# Designing a nanobody against a Trm112 family protein

The target is a Trm112 family protein from Nitrosopumilus sp., and the sequence used here may be just one domain of it.

Target sequence: MKKKMMEILVCPIDKHFPLEIFESNSKKDLVIEGALYCSECSRFYPILEEIPILLPDELRDKKQDLAFLENNKKILPEKIVNNALPWHL

The binder is a nanobody (VHH) of 123 residues, numbered sequentially rather than by an antibody scheme.

Starting design: QVQLQESGGGLVQAGGSLRLSCAASERLSRSASVGWFRQAPGREREFLAQIFWSDGSTYYAESVKDRTTISRDNAKNTVYLEMNNLNADDTGIYFCAAAEYYVNNREEGYTYWGQGTQVTVSS

Structure prediction before any mutation:
């Protein structure tokens, strides 16, 4: 995901702008892995293999999302890992 | 790779209404946003309305929200724009645009654009 996309992306649930970004693996202006976060609804959205998973709750994969959180828990903030919606560790 | 085709433009009398259609060449992503923009002669292109494909929620520019409706037909991959109580200031080229993500009302977020359809409002 190119970092400049933060200028246009909105939360799929409440359409809030801007989103927060937390980078786990990045290269210049490219985020390979990380998380987006909506401060209004407290939802997180994984960035996996450069692709942001910006989807409503019913289209999310809970097992995949929890695995993502487990793999990134040392880098991502506690508000995402332990407290975010739609689910956390 | 998505191609967008607008239709329904033309000459309309002041006080009248328009209904524009935007057909997508293939099924839109569940994360897609579709918007309508317009460009009056000598002016910058302005946002009118957008619809988010997954839940059908809508957002409107304040200047037109009281007389404008965006809607979709998911089965036909088609988005519609209806606007009532037209006046001369509504004359311009109307564009359909799509983005692969949930985006704000800025045109820079929209990747795919139709060629536009002319709407002319006669007084």
């Amino acid at each position: 995901m190119k970092k400049k996309m933060m200028e246009i992306l909105v939360c799929p649930i409440d359409k809030h702008f801007p989103l927060e970004i937390f980078e786990s693996n990045s290269k210049k202006d490219l985020v390979i892995e990380g998380a987006l976060y909506c401060s209004e609804c407290s939802r997180f959205y994984p960035i996996l293999e450069e692709i942001p998973i910006l989807l409503p709750d019913e289209l999310r994969d809970k097992k995949q999302d929890l695995a993502f959180l487990e793999n990134n828990k040392k880098i991502l903030p506690e508000k995402i890992v332990n407290n975010a919606l739609p689910w956390h560790l | 790779q998505v191609q967008l085709q607008e239709s329904g433009g033309g000459l309309v009398q002041a006080g009248g209404s328009l209904r524009l259609s935007c057909a997508a060449s293939e099924r839109l992503s569940r994360s897609a946003s579709v918007g309508w923009f317009r460009q009056a002669p000598g002016r910058e292109r302005e946002f009118l309305a957008q619809i988010f494909w997954s839940d059908g929620s809508t957002y409107y520019a304040e200047s037109v929200k009281d007389r404008t409706t965006i809607s979709r037909d998911n089965a036909k991959n088609t988005v519609y724009l209806e606007m009532n109580n037209l006046n001369a200031d509504d004359t311009g080229i109307y564009f359909c645009a799509a983005a692969e993500y949930y985006v704000n009302n800025r045109e820079e977020g929209y990747t795919y654009w139709g060629q536009g359809t002319q709407v002319t409002v006669s007084s």

The site on the target combines helical residues (Met5, Glu7, Ile8, Leu59) with loop residues (Leu9, Val10, Pro12, Lys15, Pro52). At the outset, the binder's CDR3 lies along the stretch from Met5 to Lys15 and reaches Pro52, CDR2 meets Val10 and Lys15, and CDR1 touches Leu59.

All structures and binding outcomes here are computed predictions, with no affinity measurements behind them. Each round modifies the best design so far, called the working design, and is judged against it.

## CDR2 beside Val10 and Lys15

Round 1 tests Phe52→Trp in CDR2. Following this substitution, the complex shows improved predicted binding. The binder's Phe52 rests against the target's Val10 and Lys15, and Trp keeps the same partners. Its larger ring may cover the valine and the lysine's hydrocarbon stem more fully in this setting. Trp52 enters the working design.

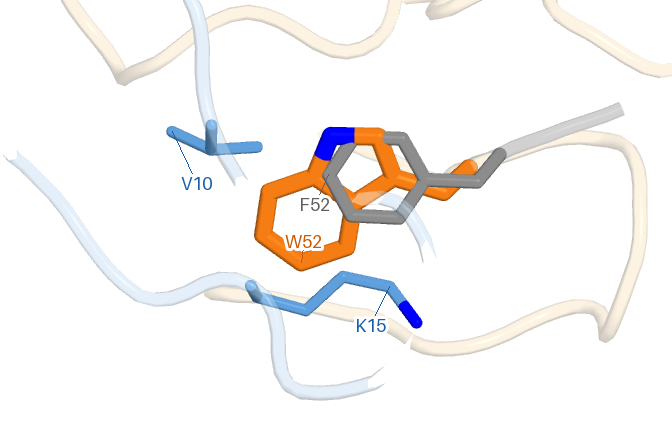
Phe52→Trp beside target Val10 and Lys15, with the old side chain in gray, the new one in orange and target residues in blue. Throughout, dashed lines are the polar contacts of just the one model drawn; the text follows the consensus of the predictions, so the two can differ.

## The edges of the site: Ile8 and Leu59

Round 2 tests Gly109→Ile in CDR3. The short version: much worse predicted binding. The binder's Gly109 only grazes the target's Ile8, and with isoleucine there the complex cannot be modelled reliably. A branched side chain may crowd the loop or prevent a backbone shape that glycine allows. Gly109 stays.

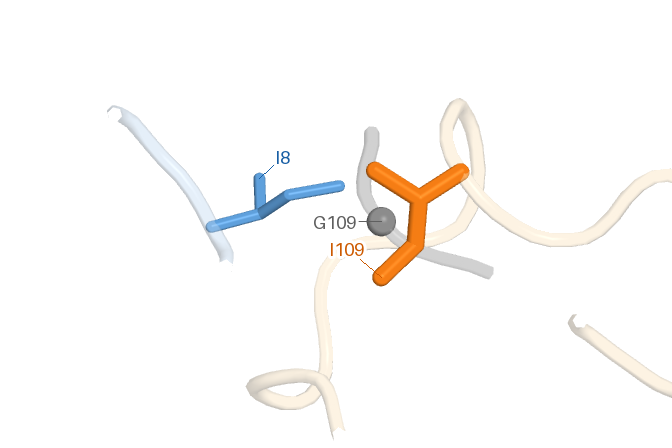
Gly109→Ile, shown with target Ile8.

Round 3 brings Arg30→Lys to CDR1. The change is about neutral for predicted binding. Both side chains lie against the target's Leu59, and both are long and positively charged, so they plausibly offer the leucine a similar hydrocarbon stem. The working design keeps Arg30.

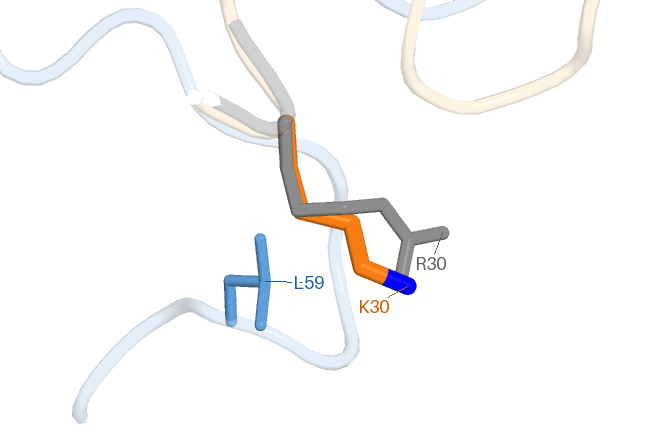
Arg30→Lys, shown with target Leu59.

Round 4 tests Gly109→Ser. With serine in place, the binder is predicted to underperform the working design. Ser109 makes fuller contact with the target's Ile8 than glycine does, and the binder's Tyr102 gains a contact with target Pro56, so the contacts do not explain the loss. A small side chain costs less than a large one here, which suggests that the loop needs glycine's compactness or flexibility. Gly109 is retained.

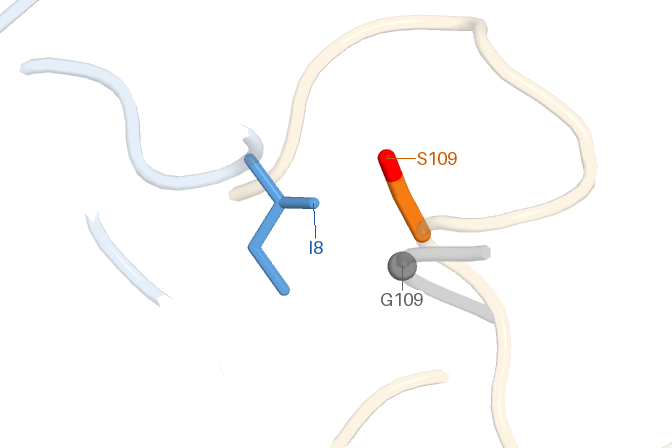
Gly109→Ser, shown with target Ile8.

## CDR1 and the surroundings of Lys15

Round 5 combines Ser31→Tyr in CDR1 with Asp55→Thr in CDR2. Following these substitutions, the complex shows improved modelled binding. The binder's Ser31 brushes target Leu54 and Leu55, and its Asp55 forms a salt bridge with target Lys15. Neither replacement holds a lasting contact with the target.

The interface rearranges, however. The binder's Gln50 now hydrogen-bonds to Lys15, Tyr59 lies against that lysine, and Trp52 reaches target Pro12. Meanwhile binder Arg30 leaves Leu59 and Tyr102 leaves Lys15. Exposed salt bridges compete with water and often contribute little, so the new arrangement may more than repay the loss. Both substitutions are carried forward, and neither can be credited alone.

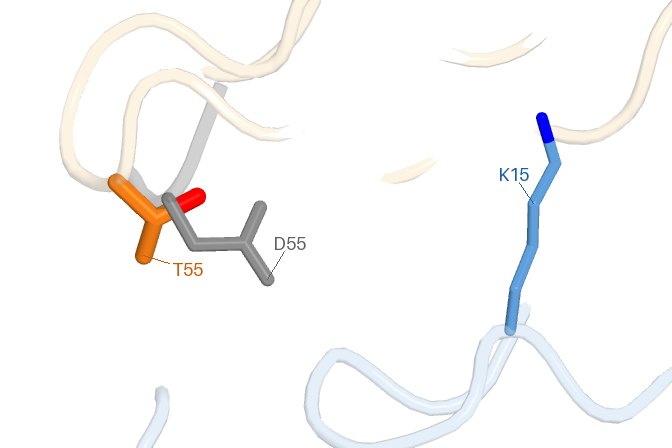
Asp55→Thr, shown with target Lys15.

## The Glu7–Ile8 backbone and the Lys15 side chain

Round 6 tests Asn104→Leu in CDR3. In short, expect much weaker binding. The binder's Asn104 hydrogen-bonds to the backbone of target Glu7, pairs its own backbone with that of Ile8, and also leans against Ile8. Leucine is similar in size, but its side chain cannot form hydrogen bonds, and the variant yields no trustworthy binding geometry. Losing the polar amide is a likely cause. Asn104 stays.

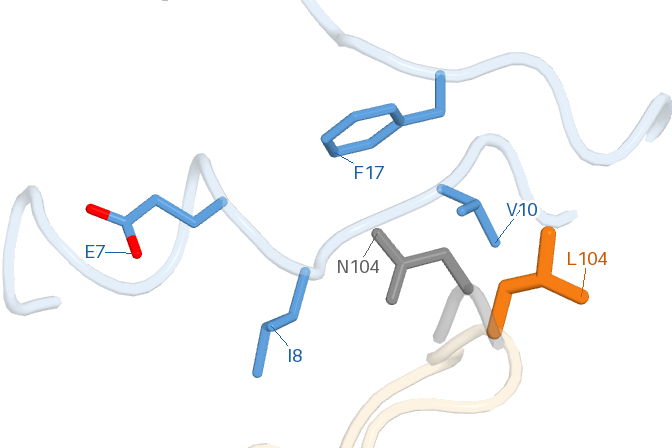
Asn104→Leu, shown with target Glu7, Ile8, Val10 and Phe17.

Round 7 tests Tyr59→Trp in CDR2. The change severely hurts predicted binding. Both rings sit against the target's Lys15, so the contacts alone do not account for the drop. The bulkier indole may fit poorly among the binder residues around that lysine. Tyr59 is kept.

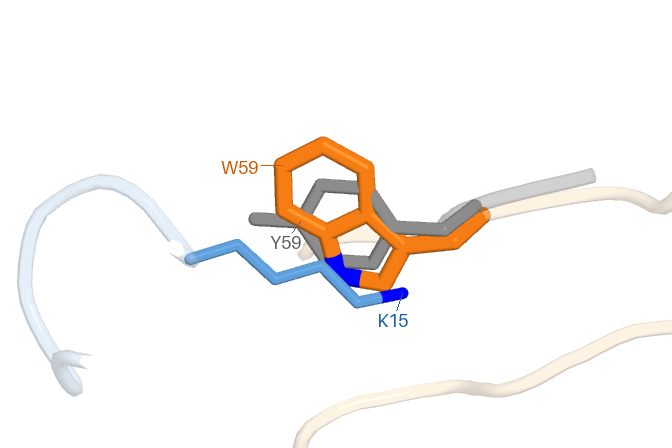
Tyr59→Trp, shown with target Lys15.

Round 8 tests Asn104→Ser. With this substitution in place, the binder is predicted to fall far short of the working design. Where asparagine engages the target's Glu7 and Ile8, the serine variant gives no dependable model of the complex. Serine is polar but shorter, and perhaps cannot reach the Glu7 backbone. The substitution is dropped.

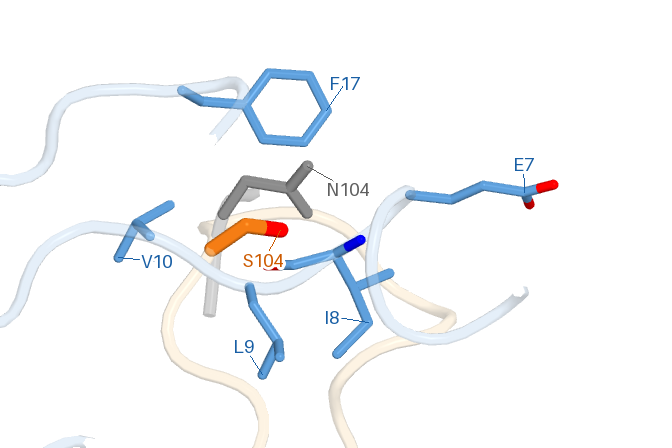
Asn104→Ser laid onto the earlier design's pose, with target Glu7, Ile8, Leu9, Val10 and Phe17.

## The Val10–Pro12 patch

Round 9 tests Trp52→Phe, restoring the original CDR2 residue. Following this substitution, the complex shows improved predicted binding. Phenylalanine keeps tryptophan's contacts with target Val10, Pro12 and Lys15. In addition, the binder's Thr55 now meets target Pro56, and its Tyr102 meets target Leu54.

The preference is the opposite of that in round 1, but the background now includes Tyr31 and Thr55. In this setting, the smaller ring may let neighboring residues settle closer to the target. A substitution's value can depend on the rest of the binder, so earlier choices are worth retesting. Phe52 joins the working design.

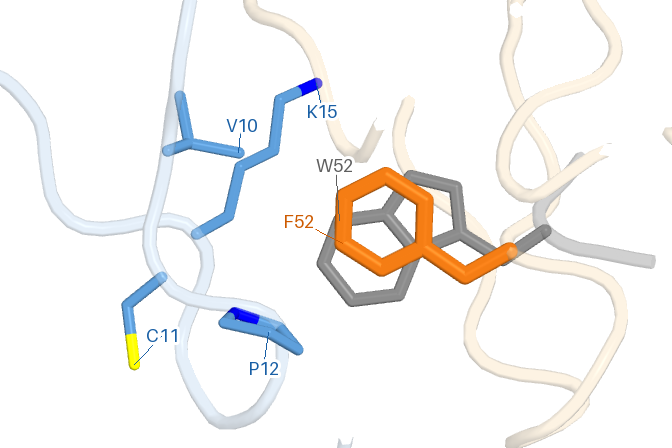
Trp52→Phe, shown with target Val10, Cys11, Pro12 and Lys15.

## CDR3 from Glu7 to Lys15

Round 10 repeats Asn104→Ser, now alongside Phe52. The short version: binding is likely to be far worse. Serine preserves the backbone pairing with target Ile8, but loses asparagine's other contact with Ile8 and its hydrogen bond to the Glu7 backbone. The binder's Val103 also loses hold of Ile8. Binder Arg106 picks up a hydrogen bond to the Glu7 backbone, apparently without making up the deficit. Asn104 remains.

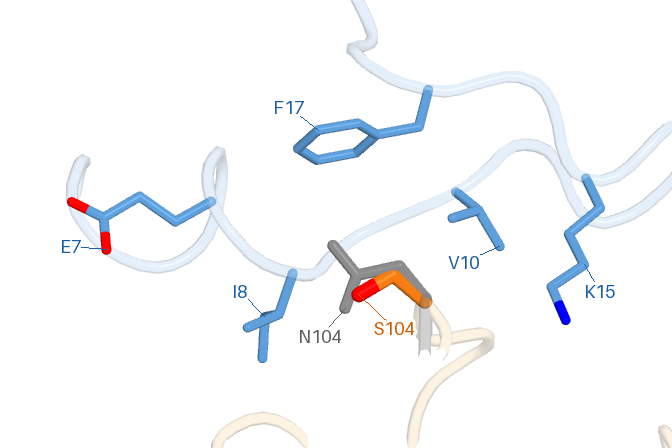
Asn104→Ser, shown with target Glu7, Ile8, Val10, Lys15 and Phe17.

Round 11 tests Asn105→Gly in CDR3. The change is expected to hurt binding badly. In the working design, Asn105 hydrogen-bonds to the target's Lys15, and without its side chain the binder's placement becomes uncertain. Glycine removes an amide suited to the lysine's charged tip and may also loosen the loop. Asn105 is kept.

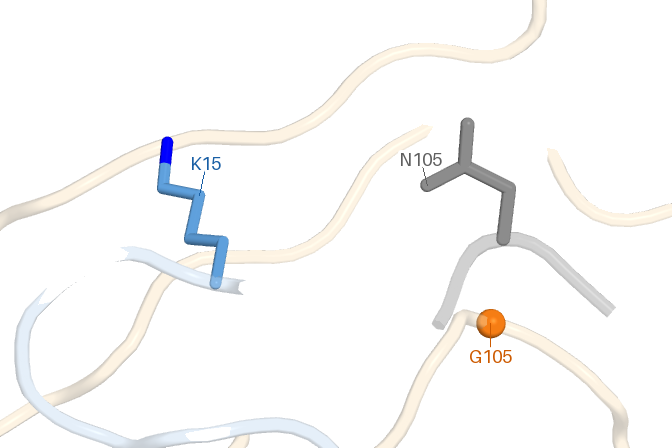
Asn105→Gly, shown with target Lys15.

Round 12 tests Asn104→Met. With methionine in place, the binder greatly underperforms the working design in the prediction. Met104 retains the backbone pairing and packing with target Ile8 and adds contact with Val10, but loses the hydrogen bond to Glu7. The binder's Tyr102 and Arg106 gain contacts with target Val10 and Ile8, respectively. In CDR2, however, Gln50 parts from target Lys15, Phe52 from Pro12, and Thr55 from Pro56.

The results for leucine, serine and methionine together suggest that this position needs both the reach and the hydrogen bonding of asparagine, which stays.

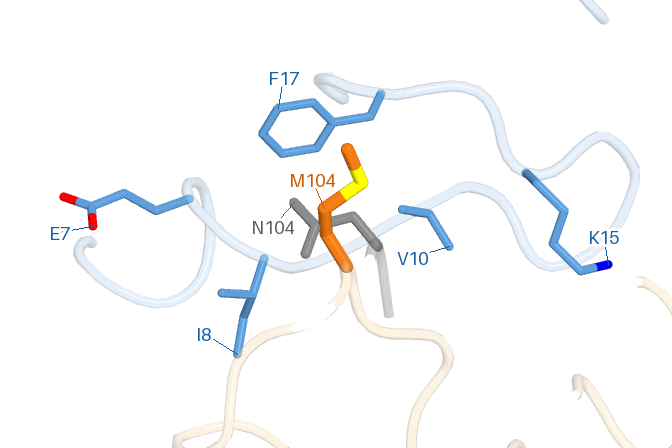
Asn104→Met, shown with target Glu7, Ile8, Val10, Lys15 and Phe17.

Round 13 tests Val103→Trp in CDR3. Following this substitution, the complex shows greatly impaired predicted binding. The binder's Val103 nestles against target Ile8, whereas the tryptophan variant has no convincing docked arrangement. Position 103 lies between two residues that pair with the target's backbone, and a large ring may push them out of alignment. Val103 is retained.

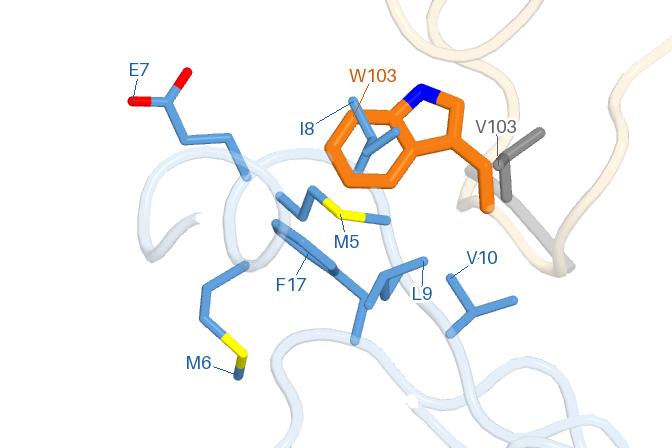
Val103→Trp laid onto the earlier design's pose, with target Met5, Met6, Glu7, Ile8, Leu9, Val10 and Phe17.

## Lys15 and the neighboring nonpolar surfaces

Round 14 tests Tyr59→Asp in CDR2. In brief, predicted binding is far worse. Aspartate keeps tyrosine's contact with target Lys15 and adds a salt bridge, while the binder's Ser57 and the backbone of Thr58 gain hydrogen bonds to the same lysine. Yet binder Gln50 loses its bond to Lys15, Phe52 leaves target Pro12, and Thr55 leaves target Pro56.

The new polar contacts seem to come at the expense of CDR2's overall fit. Considered with the tryptophan result, this suggests that tyrosine's particular size and shape matter. Tyr59 stays.

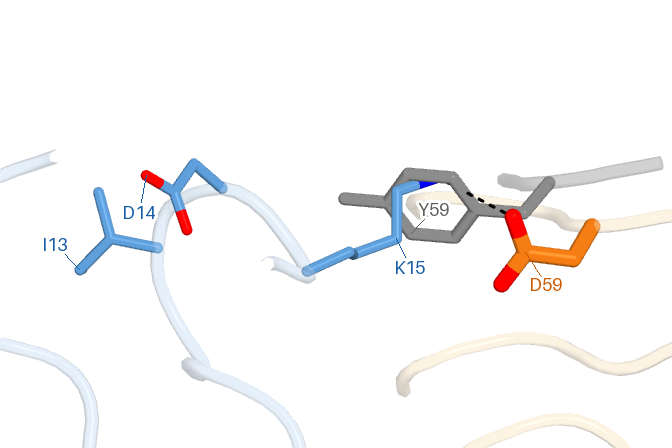
Tyr59→Asp, shown with target Ile13, Asp14 and Lys15.

Round 15 tests Tyr101→Phe in CDR3. The change is essentially neutral for computed binding. Either ring sits against the target's Met5, Leu9 and Pro52. These partners are nonpolar, so the ring probably does the work and the hydroxyl adds little. The working design keeps Tyr101.

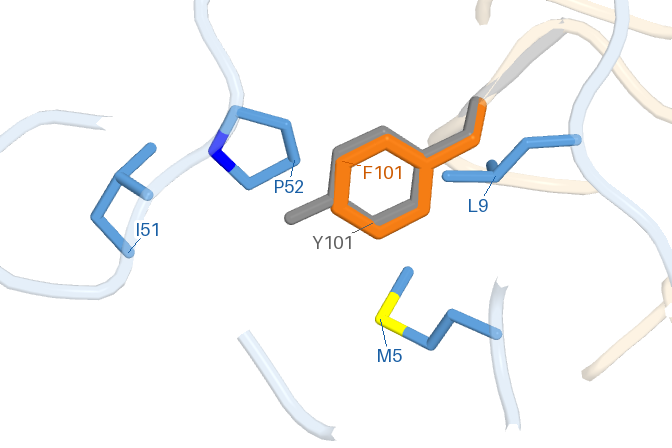
Tyr101→Phe, shown with target Met5, Leu9, Ile51 and Pro52.

Round 16 tests Phe52→Tyr in CDR2. With tyrosine in place, the binder is expected to trail the working design by a wide margin. The ring keeps its contact with target Lys15 but loses Val10 and Pro12. The binder's Thr55 and Tyr102 also lose target Pro56 and Leu54, respectively. This patch accommodates both phenylalanine and tryptophan, so the likely trouble is a polar hydroxyl at the ring's tip, more than bulk alone. Phe52 stays.

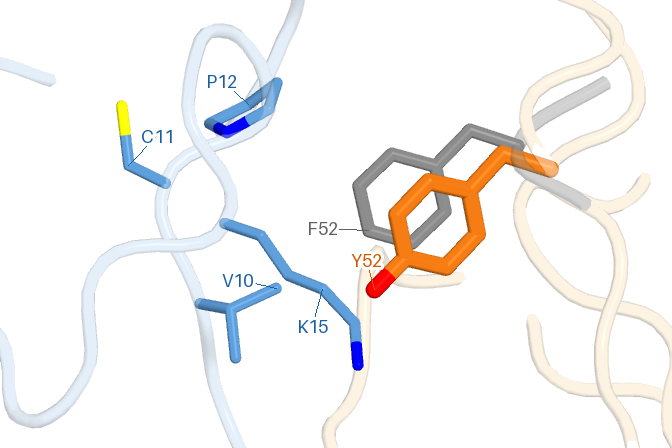
Phe52→Tyr, shown with target Val10, Cys11, Pro12 and Lys15.

## What the target wants from a binder

The best design overall comes from round 9 and differs from the start only by Ser31→Tyr and Asp55→Thr. It is predicted to bind far better than the starting design, and its interface is modelled with confidence.

Final design: QVQLQESGGGLVQAGGSLRLSCAASERLSRYASVGWFRQAPGREREFLAQIFWSTGSTYYAESVKDRTTISRDNAKNTVYLEMNNLNADDTGIYFCAAAEYYVNNREEGYTYWGQGTQVTVSS

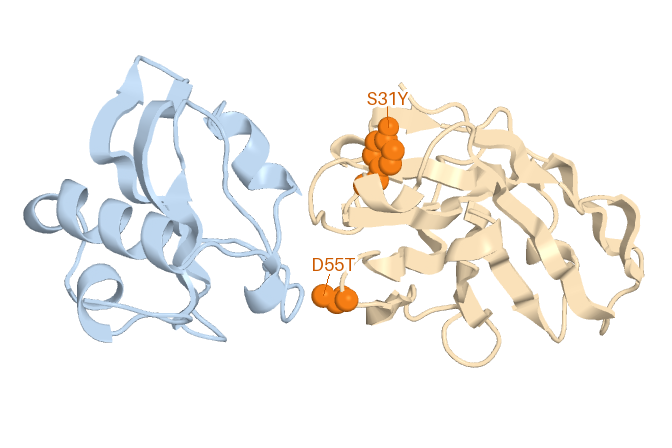
The whole final complex, with the target in pale blue, the binder in pale orange and the side chains that differ from the start as orange spheres.

The predictions favor a CDR3 that pairs with the target's backbone, through binder Tyr102 at Val10 and Asn104 at Ile8. They favor asparagine at 104 to reach the Glu7 backbone and a compact valine at 103 against Ile8. Either tyrosine or phenylalanine serves at 101 over target Met5, Leu9 and Pro52. The binder's Tyr102 also covers target Pro12, Leu54 and Pro56, and its Arg106 forms a salt bridge with Glu7, though neither position is varied here.

Around target Lys15, the models favor neutral hydrogen-bonding partners, Gln50 and Asn105, with Tyr59 alongside. Once Tyr31 and Thr55 are present, phenylalanine is the preferred ring at 52 for the target's Val10 and Pro12.

The predictions argue against a side chain at 109, a bulky ring at 103, glycine at 105, tyrosine at 52, tryptophan or aspartate at 59, and shorter or nonpolar replacements at 104. They also caution against gaining a salt bridge or a hydrophobic contact at the cost of the surrounding fit.